# A nanobody against the Streptomyces anti-sigma factor antagonist

Target, an anti-sigma factor antagonist from Streptomyces: MPERLLITRTTTDDGVCLVTVAGEIDLDGSVRFREVLLSCLRTGQGAVADLAGVTFMDSSGINALITAHQAAEAGGVWLRLAAPQQAVRRVLELVGVDALIPSYPSVAEALAA

Starting nanobody, numbered sequentially along the chain: EVQLVESGGGLVQPGGSLRLSCAASGRTSSIYAMGWFRQAPGQEREFVALIGWDSGKTDYSDSAKGRFTISRDNAKNTVYLQMNSLKPEDTGVYFCAADSEDNEDGAYWGQGTQVTVSS

Predicted structure:
Amino acid sequence: MPERLLITRTTTDDGVCLVTVAGEIDLDGSVRFREVLLSCLRTGQGAVADLAGVTFMDSSGINALITAHQAAEAGGVWLRLAAPQQAVRRVLELVGVDALIPSYPSVAEALAA
Amino acid sequence: EVQLVESGGGLVQPGGSLRLSCAASGRTSSIYAMGWFRQAPGQEREFVALIGWDSGKTDYSDSAKGRFTISRDNAKNTVYLQMNSLKPEDTGVYFCAADSEDNEDGAYWGQGTQVTVSS
């Protein structure tokens, strides 16, 4: 179990699923991260992944985001990222995920987009 | 299903201390992590601290490091947040969360406890 990761989920008044993530997304954490993201995409009109609390993300976390993006496209819903910390944002930019999944400085901006 | 009840909030002066508690009940055997979040009026809920259920390993936000300590009492299924050197910026509702393998929709939340640091 990913004891260095805590993932919460809420639904906004507009029906958007907000996934809030805290801690480290490594191999173990990526399984849970993917699970909650996919569940969120099945039940919402769109999803925001709030990454403000993410202190570490490796390639397994990146793969989870790509999988969620593909599921969002297949389901006809959108996925947006919010508030990645500098280190995570650099990795997202380096691998090109920022061109694939829109990223915003805050949850409020991601919800308003 | 897991129920979480927070307590220990209140009004303190800057520089003071508070200790928050979060008691877990229900299907607690599937919990693998617990943590604290906070929300100031007009702001988004933000991460404060987390603790691994079995390992006891902790992680903190930058704003909490050095001032706040999360801990767990295994016998009571309870986590604590010791908050020292409190600042007006720490004012908000503090929510407990517990992540569990039996809930695909993410962590369970408590109802929150108010912390007010007067300026």

The structures and binding effects described here are all computed, not measured, and any of them could be wrong.

## Step 1: Y32V

According to the structural model, Y32V sharply decreases binding to the target, so the running best remained the starting design. Y32 sits in the binder's CDR1, where its ring packed against the target's M1 and P2, at the start of the chain, and its side chain hydrogen-bonded to R32 on a target helix. With V32, the model could not settle on a reliable placement at the interface. A likely reason is that valine is smaller and has no polar group to offer the target's R32.

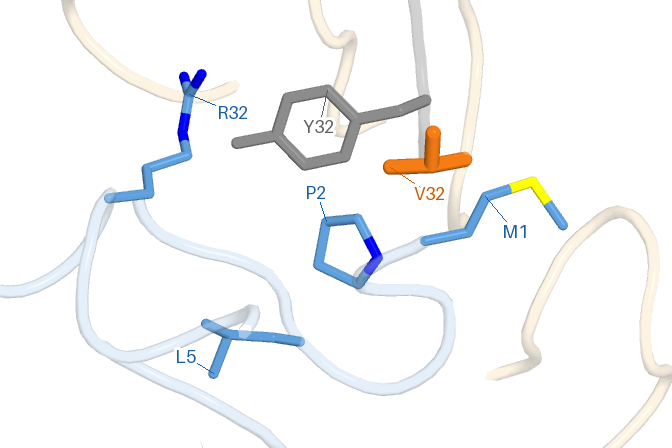
Close-up of Y32V, with the old side chain in gray, the new one in orange and the target's M1, P2, L5 and R32 in blue. Each close-up shows one of several predicted models, with close polar atoms joined by dashes; a bond that most other predictions lack is treated as absent in the text.

## Step 2: D99E

Consider D99E. Relative to the running best, the predicted affinity of this binder for the target is lowered, and the change was not kept. D99 is in CDR3, where its side chain hydrogen-bonded to the backbone of the target's I7, on a strand, and formed a salt bridge with the target's R32. Glutamate carries the same charge, yet the model gave no dependable placement for it. Charge alone therefore seems not to be enough here; the extra length of glutamate probably fits poorly in a spot that held the shorter aspartate.

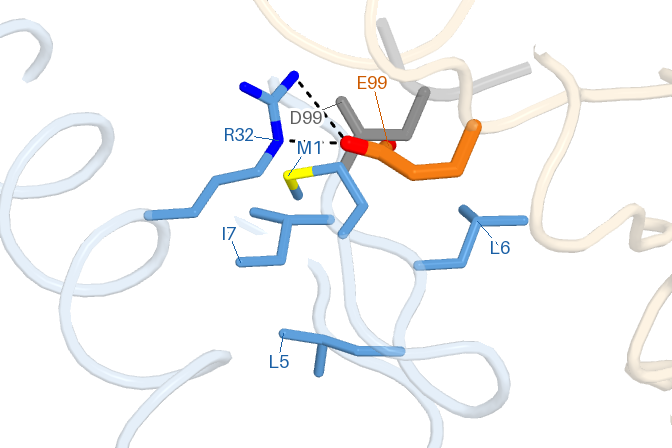
Close-up of D99E, showing the old and new side chains with the target's M1, L5, L6, I7 and R32.

## Step 3: N103R

Consider N103R, which is predicted to leave binding about where it was; the running best stayed in place. N103 lies in CDR3 and used its backbone to hydrogen-bond to the target's R32. R103 kept that bond, as a change of side chain can allow when the backbone makes the contact. Elsewhere, the binder's A33 gained packing on the target's E3 and L6, while E44 lost its bond to the backbone of A108, A97 its packing on L6, and S100 its backbone bond to R32. These shifts may roughly cancel.

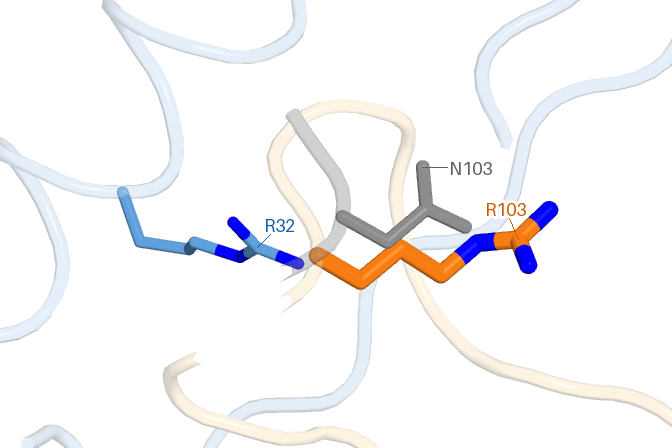
Close-up of N103R, showing the old and new side chains with the target's R32.

## Step 4: Y32S

According to the structural model, Y32S leaves binding to the target essentially unaffected, and the running best was again unchanged. At this CDR1 position, S32 kept only some packing on the target's M1. The tyrosine's contact with P2 and its hydrogen bond to R32 were gone, as was the packing of the binder's A97 on the target's L6. The contacts do not explain why so much could be lost at no predicted cost. Serine is at least polar, unlike the valine tried earlier, but that is only a partial clue.

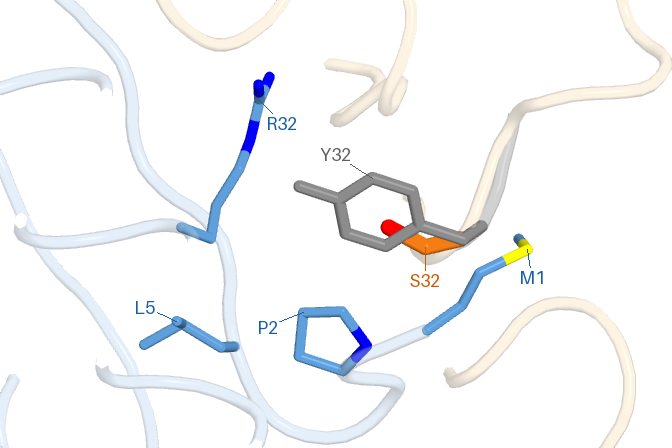
Close-up of Y32S, showing the old and new side chains with the target's M1, P2, L5 and R32.

## Step 5: D99L

Consider D99L. Relative to the running best, the predicted affinity of this binder for the target is greatly lowered, and D99 stayed. The aspartate had been bonded to the backbone of the target's I7 and paired with the charge of R32. For L99, the model found no placement it could stand behind. Leucine is close to aspartate in bulk but has no polar group, so it can replace neither interaction, which is the probable cause of the loss.

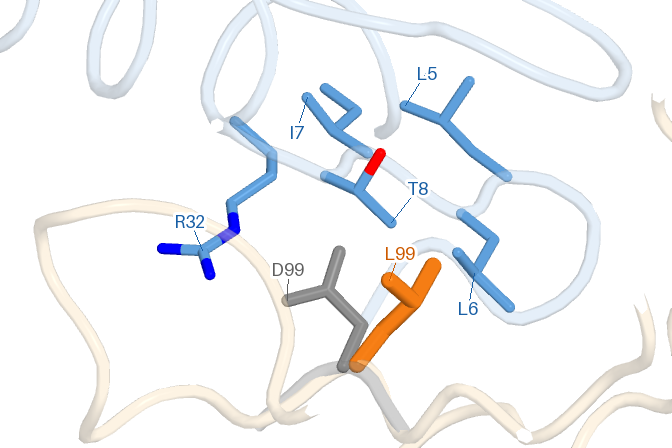
Close-up of D99L, with the variant laid onto the earlier design's pose and the target's L5, L6, I7, T8 and R32 drawn.

## Step 6: A97E

Consider A97E, which is predicted to worsen binding severely; it was not carried forward. A97, at the start of CDR3, is a small residue that packed against the target's L6, a greasy side chain on a strand. With E97 in its place, the predicted interface lost its definition. Glutamate is both larger and charged, and either property would be expected to sit badly against a leucine. This one change cannot say which matters more.

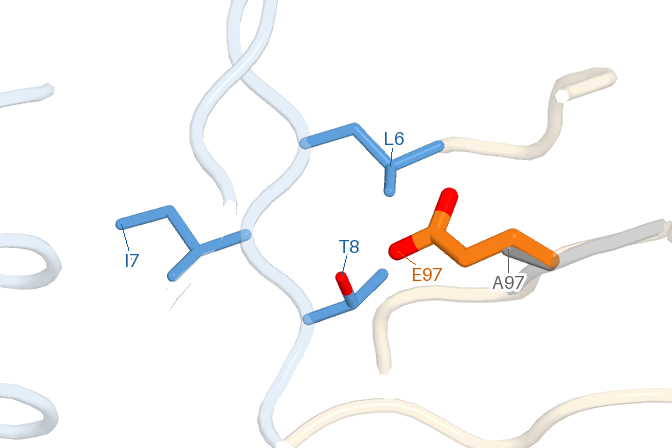
Close-up of A97E, with the variant laid onto the earlier design's pose and the target's L6, I7 and T8 drawn.

## Step 7: L50W

According to the structural model, L50W strongly decreases binding to the target, leaving the running best as it was. L50 belongs to CDR2 and packed on the target's R4, L6 and A22, a largely nonpolar patch. Tryptophan is also largely nonpolar, but W50 received no trustworthy placement. The difference is probably size: the space that takes a leucine may not hold a much larger double ring.

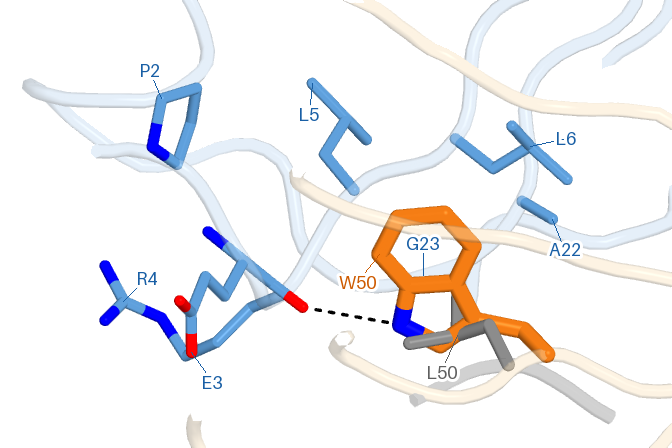
Close-up of L50W, showing the old and new side chains with the target's P2, E3, R4, L5, L6, A22 and G23.

## Step 8: S55Y

Consider S55Y. Relative to the running best, the predicted affinity of this binder for the target is neither raised nor lowered to any real extent, and S55 was retained. This CDR2 residue bonded to the target's E3 through both its backbone and its side chain. Y55 kept the backbone bond and exchanged the side-chain bond for packing on E3. One contact with the same target residue replaced another, which fits the flat result.

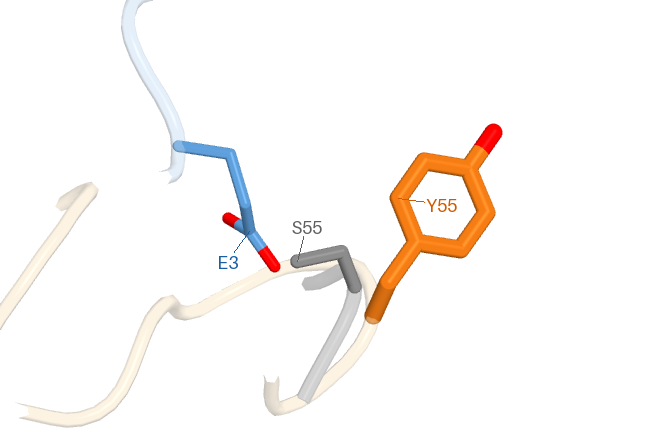
Close-up of S55Y, showing the old and new side chains with the target's E3.

## Step 9: K57Y

Consider K57Y, which is predicted to improve binding by a large margin; it became part of the running best. K57, in CDR2, packed on the target's R4 but set one positive charge close to another. Y57 still packed on R4, without the added charge, and its side chain hydrogen-bonded to the target's E24. The neighboring W53 of the binder also gained a backbone hydrogen bond to E3. Relief of the repulsion with R4, together with the new polar contact, is a reasonable explanation.

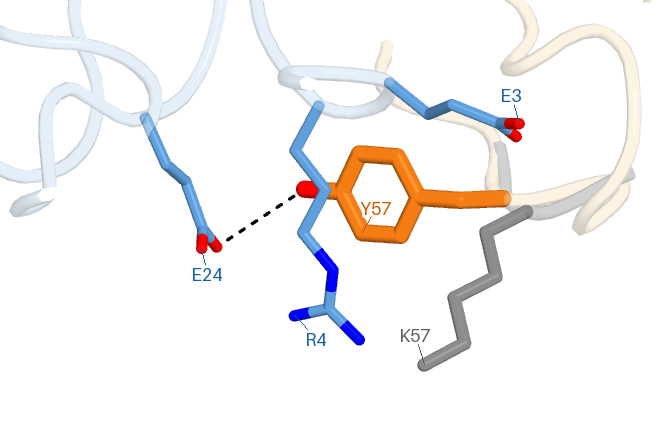
Close-up of K57Y, showing the old and new side chains with the target's E3, R4 and E24.

## Step 10: G52A

According to the structural model, G52A decreases binding to the target, so the running best, now carrying Y57, kept its glycine. G52 is in CDR2 and made only slight contact with the target's E3. A52 packed on E3, but the backbone hydrogen bonds to E3 from the binder's W53, D54 and S55 all disappeared. Even a small added side chain may have crowded this turn and pushed the loop's backbone out of place.

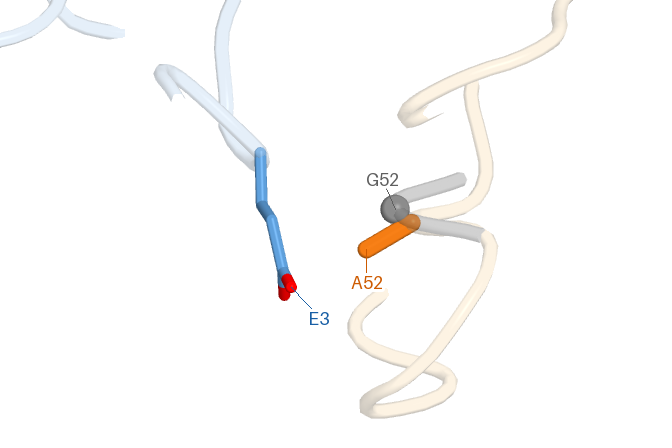
Close-up of G52A, showing the old and new side chains with the target's E3.

## Step 11: D99M

Consider D99M. Relative to the running best, the predicted affinity of this binder for the target is far lower, and D99 was kept once more. In this background the aspartate also packed on the target's L6, besides bonding to the backbone of I7 and forming a salt bridge with R32. M99 gave no well-defined interface. Like leucine, methionine could suit L6 but cannot replace the aspartate's polar contacts, and that probably outweighs any greasy contact.

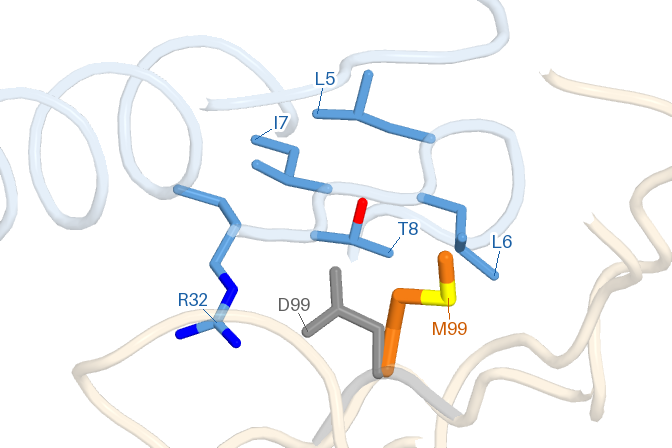
Close-up of D99M, with the variant laid onto the earlier design's pose and the target's L5, L6, I7, T8 and R32 drawn.

## Step 12: E104S

Consider E104S, which is predicted to leave binding much as it was; the change was not adopted. E104, in CDR3, packed on the target's E35 despite their matching negative charges, and formed a salt bridge with the target's R42. S104 still packed on E35 but lost the salt bridge, and the binder's D59 lost its hydrogen bond to T55. Removing the charge would ease one interaction and cost another, which may be why the balance hardly moved.

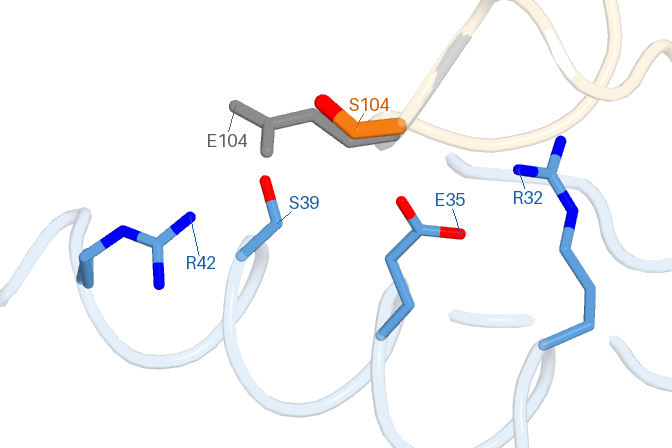
Close-up of E104S, showing the old and new side chains with the target's R32, E35, S39 and R42.

## Step 13: D99N

According to the structural model, D99N increases binding to the target, and it joined Y57 in the running best. N99 kept the packing on the target's L6 and the side-chain hydrogen bond to the backbone of I7, but gave up the salt bridge with R32. Some contacts elsewhere went too: the binder's F37 with T20, S100 with R32, and E104 with E35. Asparagine matches aspartate in size and stays polar, so those traits seem to matter more here than the charge. Why it should do better than aspartate is not clear from the contacts.

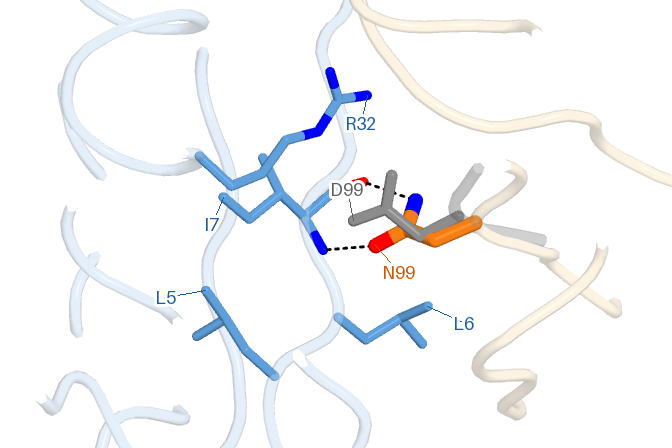
Close-up of D99N, showing the old and new side chains with the target's L5, L6, I7 and R32.

## Step 14: E104T

Consider E104T. Relative to the running best, the predicted affinity of this binder for the target is raised, and the change was carried forward alongside Y57 and N99. By this stage E104 was held only by a backbone hydrogen bond to the target's R32. T104 lost that bond and made only faint contact with R32, E35 and V36. Nearby, the binder's Y32 gained packing on R32, F37 on T20, and E44 on L18, while E44 lost V107 and D59 lost its bond to T55. Removing a negative charge close to the target's E35 may have helped, though the contacts do not settle it.

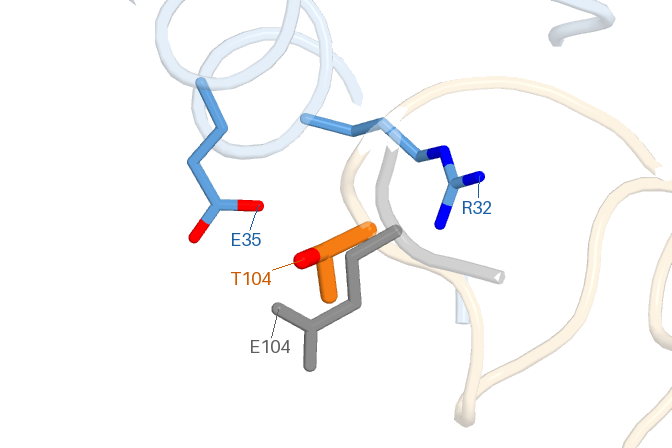
Close-up of E104T, showing the old and new side chains with the target's R32 and E35.

## Step 15: Y32N

Consider Y32N, which is predicted to worsen binding greatly; Y32 remained in the running best. The tyrosine now packed on the target's M1, P2, E3 and R32 and hydrogen-bonded to R32. N32 kept only the contact with M1. The binder's W53 also lost its backbone bond to E3, while E44 regained packing on V107. Asparagine is polar but lacks the broad aromatic ring, which probably accounts for much of the lost packing.

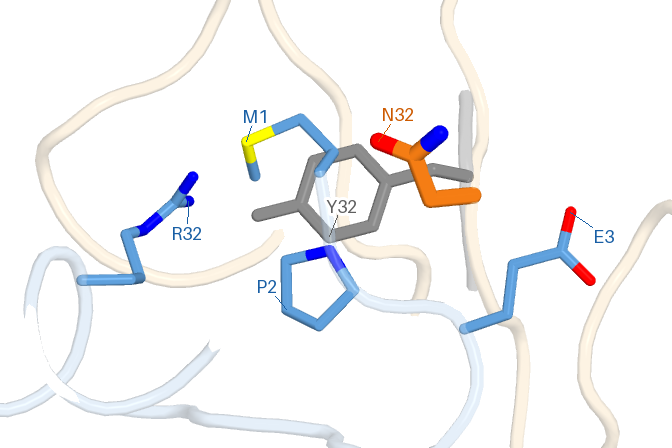
Close-up of Y32N, showing the old and new side chains with the target's M1, P2, E3 and R32.

## Step 16: Y57E

According to the structural model, Y57E decreases binding to the target, so the tyrosine stayed. E57 packed on the target's R4 and formed a salt bridge with it, but the hydrogen bond to E24 was lost. A negative side chain gains from R4 yet is poorly suited to the nearby acidic E24, which may explain why the new salt bridge did not pay for itself.

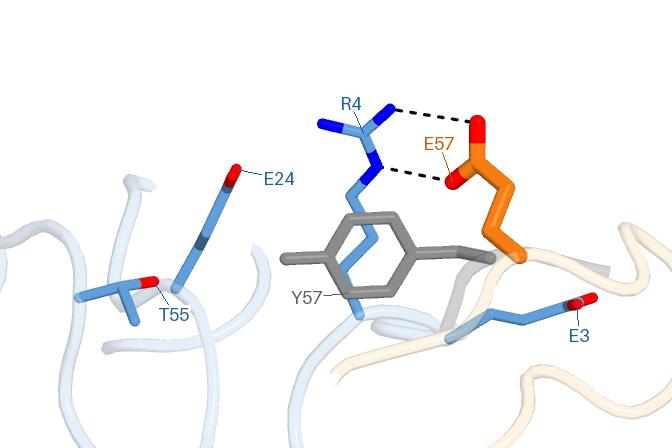
Close-up of Y57E, showing the old and new side chains with the target's E3, R4, E24 and T55.

## Step 17: L50D

Consider L50D. Relative to the running best, the predicted affinity of this binder for the target is drastically lowered, and L50 was kept. The leucine packed on the target's L6 and A22. With D50, the model offered no convincing placement. A charged side chain has little to gain from two nonpolar neighbors, which is the likely source of the penalty.

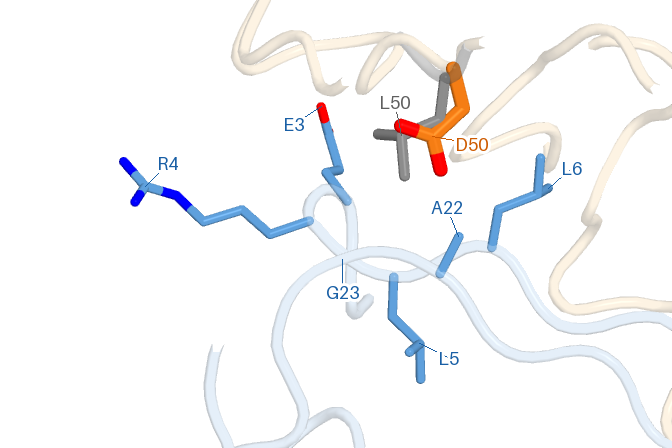
Close-up of L50D, with the variant laid onto the earlier design's pose and the target's E3, R4, L5, L6, A22 and G23 drawn.

## The final design

The overall best is the design from step 14, which differs from the start by K57Y, D99N and E104T and is predicted to bind far better than it.

Final design: EVQLVESGGGLVQPGGSLRLSCAASGRTSSIYAMGWFRQAPGQEREFVALIGWDSGYTDYSDSAKGRFTISRDNAKNTVYLQMNSLKPEDTGVYFCAANSEDNTDGAYWGQGTQVTVSS

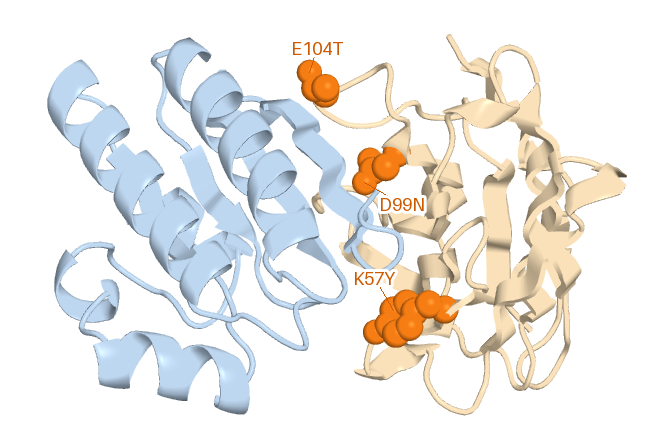
The whole final complex, with the target in pale blue, the binder in pale orange and the side chains that differ from the start as orange spheres.

## What this target wants from a binder

The predictions favor a tyrosine at position 57, between the target's R4 and E24. A neutral aromatic side chain with a polar group can pack on the first and hydrogen-bond to the second. Lysine and glutamate each carry a charge that one of those two residues would oppose, and both were predicted to be weaker.

At position 99, they favor a short, polar side chain that can reach the backbone of the target's I7. Asparagine came out ahead of aspartate, the longer glutamate fell behind, and the greasy leucine and methionine fared worst.

Position 50 calls for a mid-sized nonpolar residue against the target's L6 and A22; a bulky tryptophan and a charged aspartate both did badly. Position 97 also faces L6, and a large charged residue is best avoided there, though only glutamate was tried. At position 52, glycine looks preferable, seemingly because it lets the loop's backbone reach E3.

Tyrosine is the safest choice at position 32, near the target's M1, P2 and R32, but the evidence is mixed: valine and asparagine were heavily penalized, while serine, tried in the starting design, was not. At position 104, near the acidic E35, a neutral residue is acceptable and threonine was favored. Serine made no real difference, but it was tested before D99N was in place, so the two are not directly comparable. Positions 55 and 103 appear tolerant, each on the strength of a single change, perhaps because their backbones make contacts that survive a new side chain.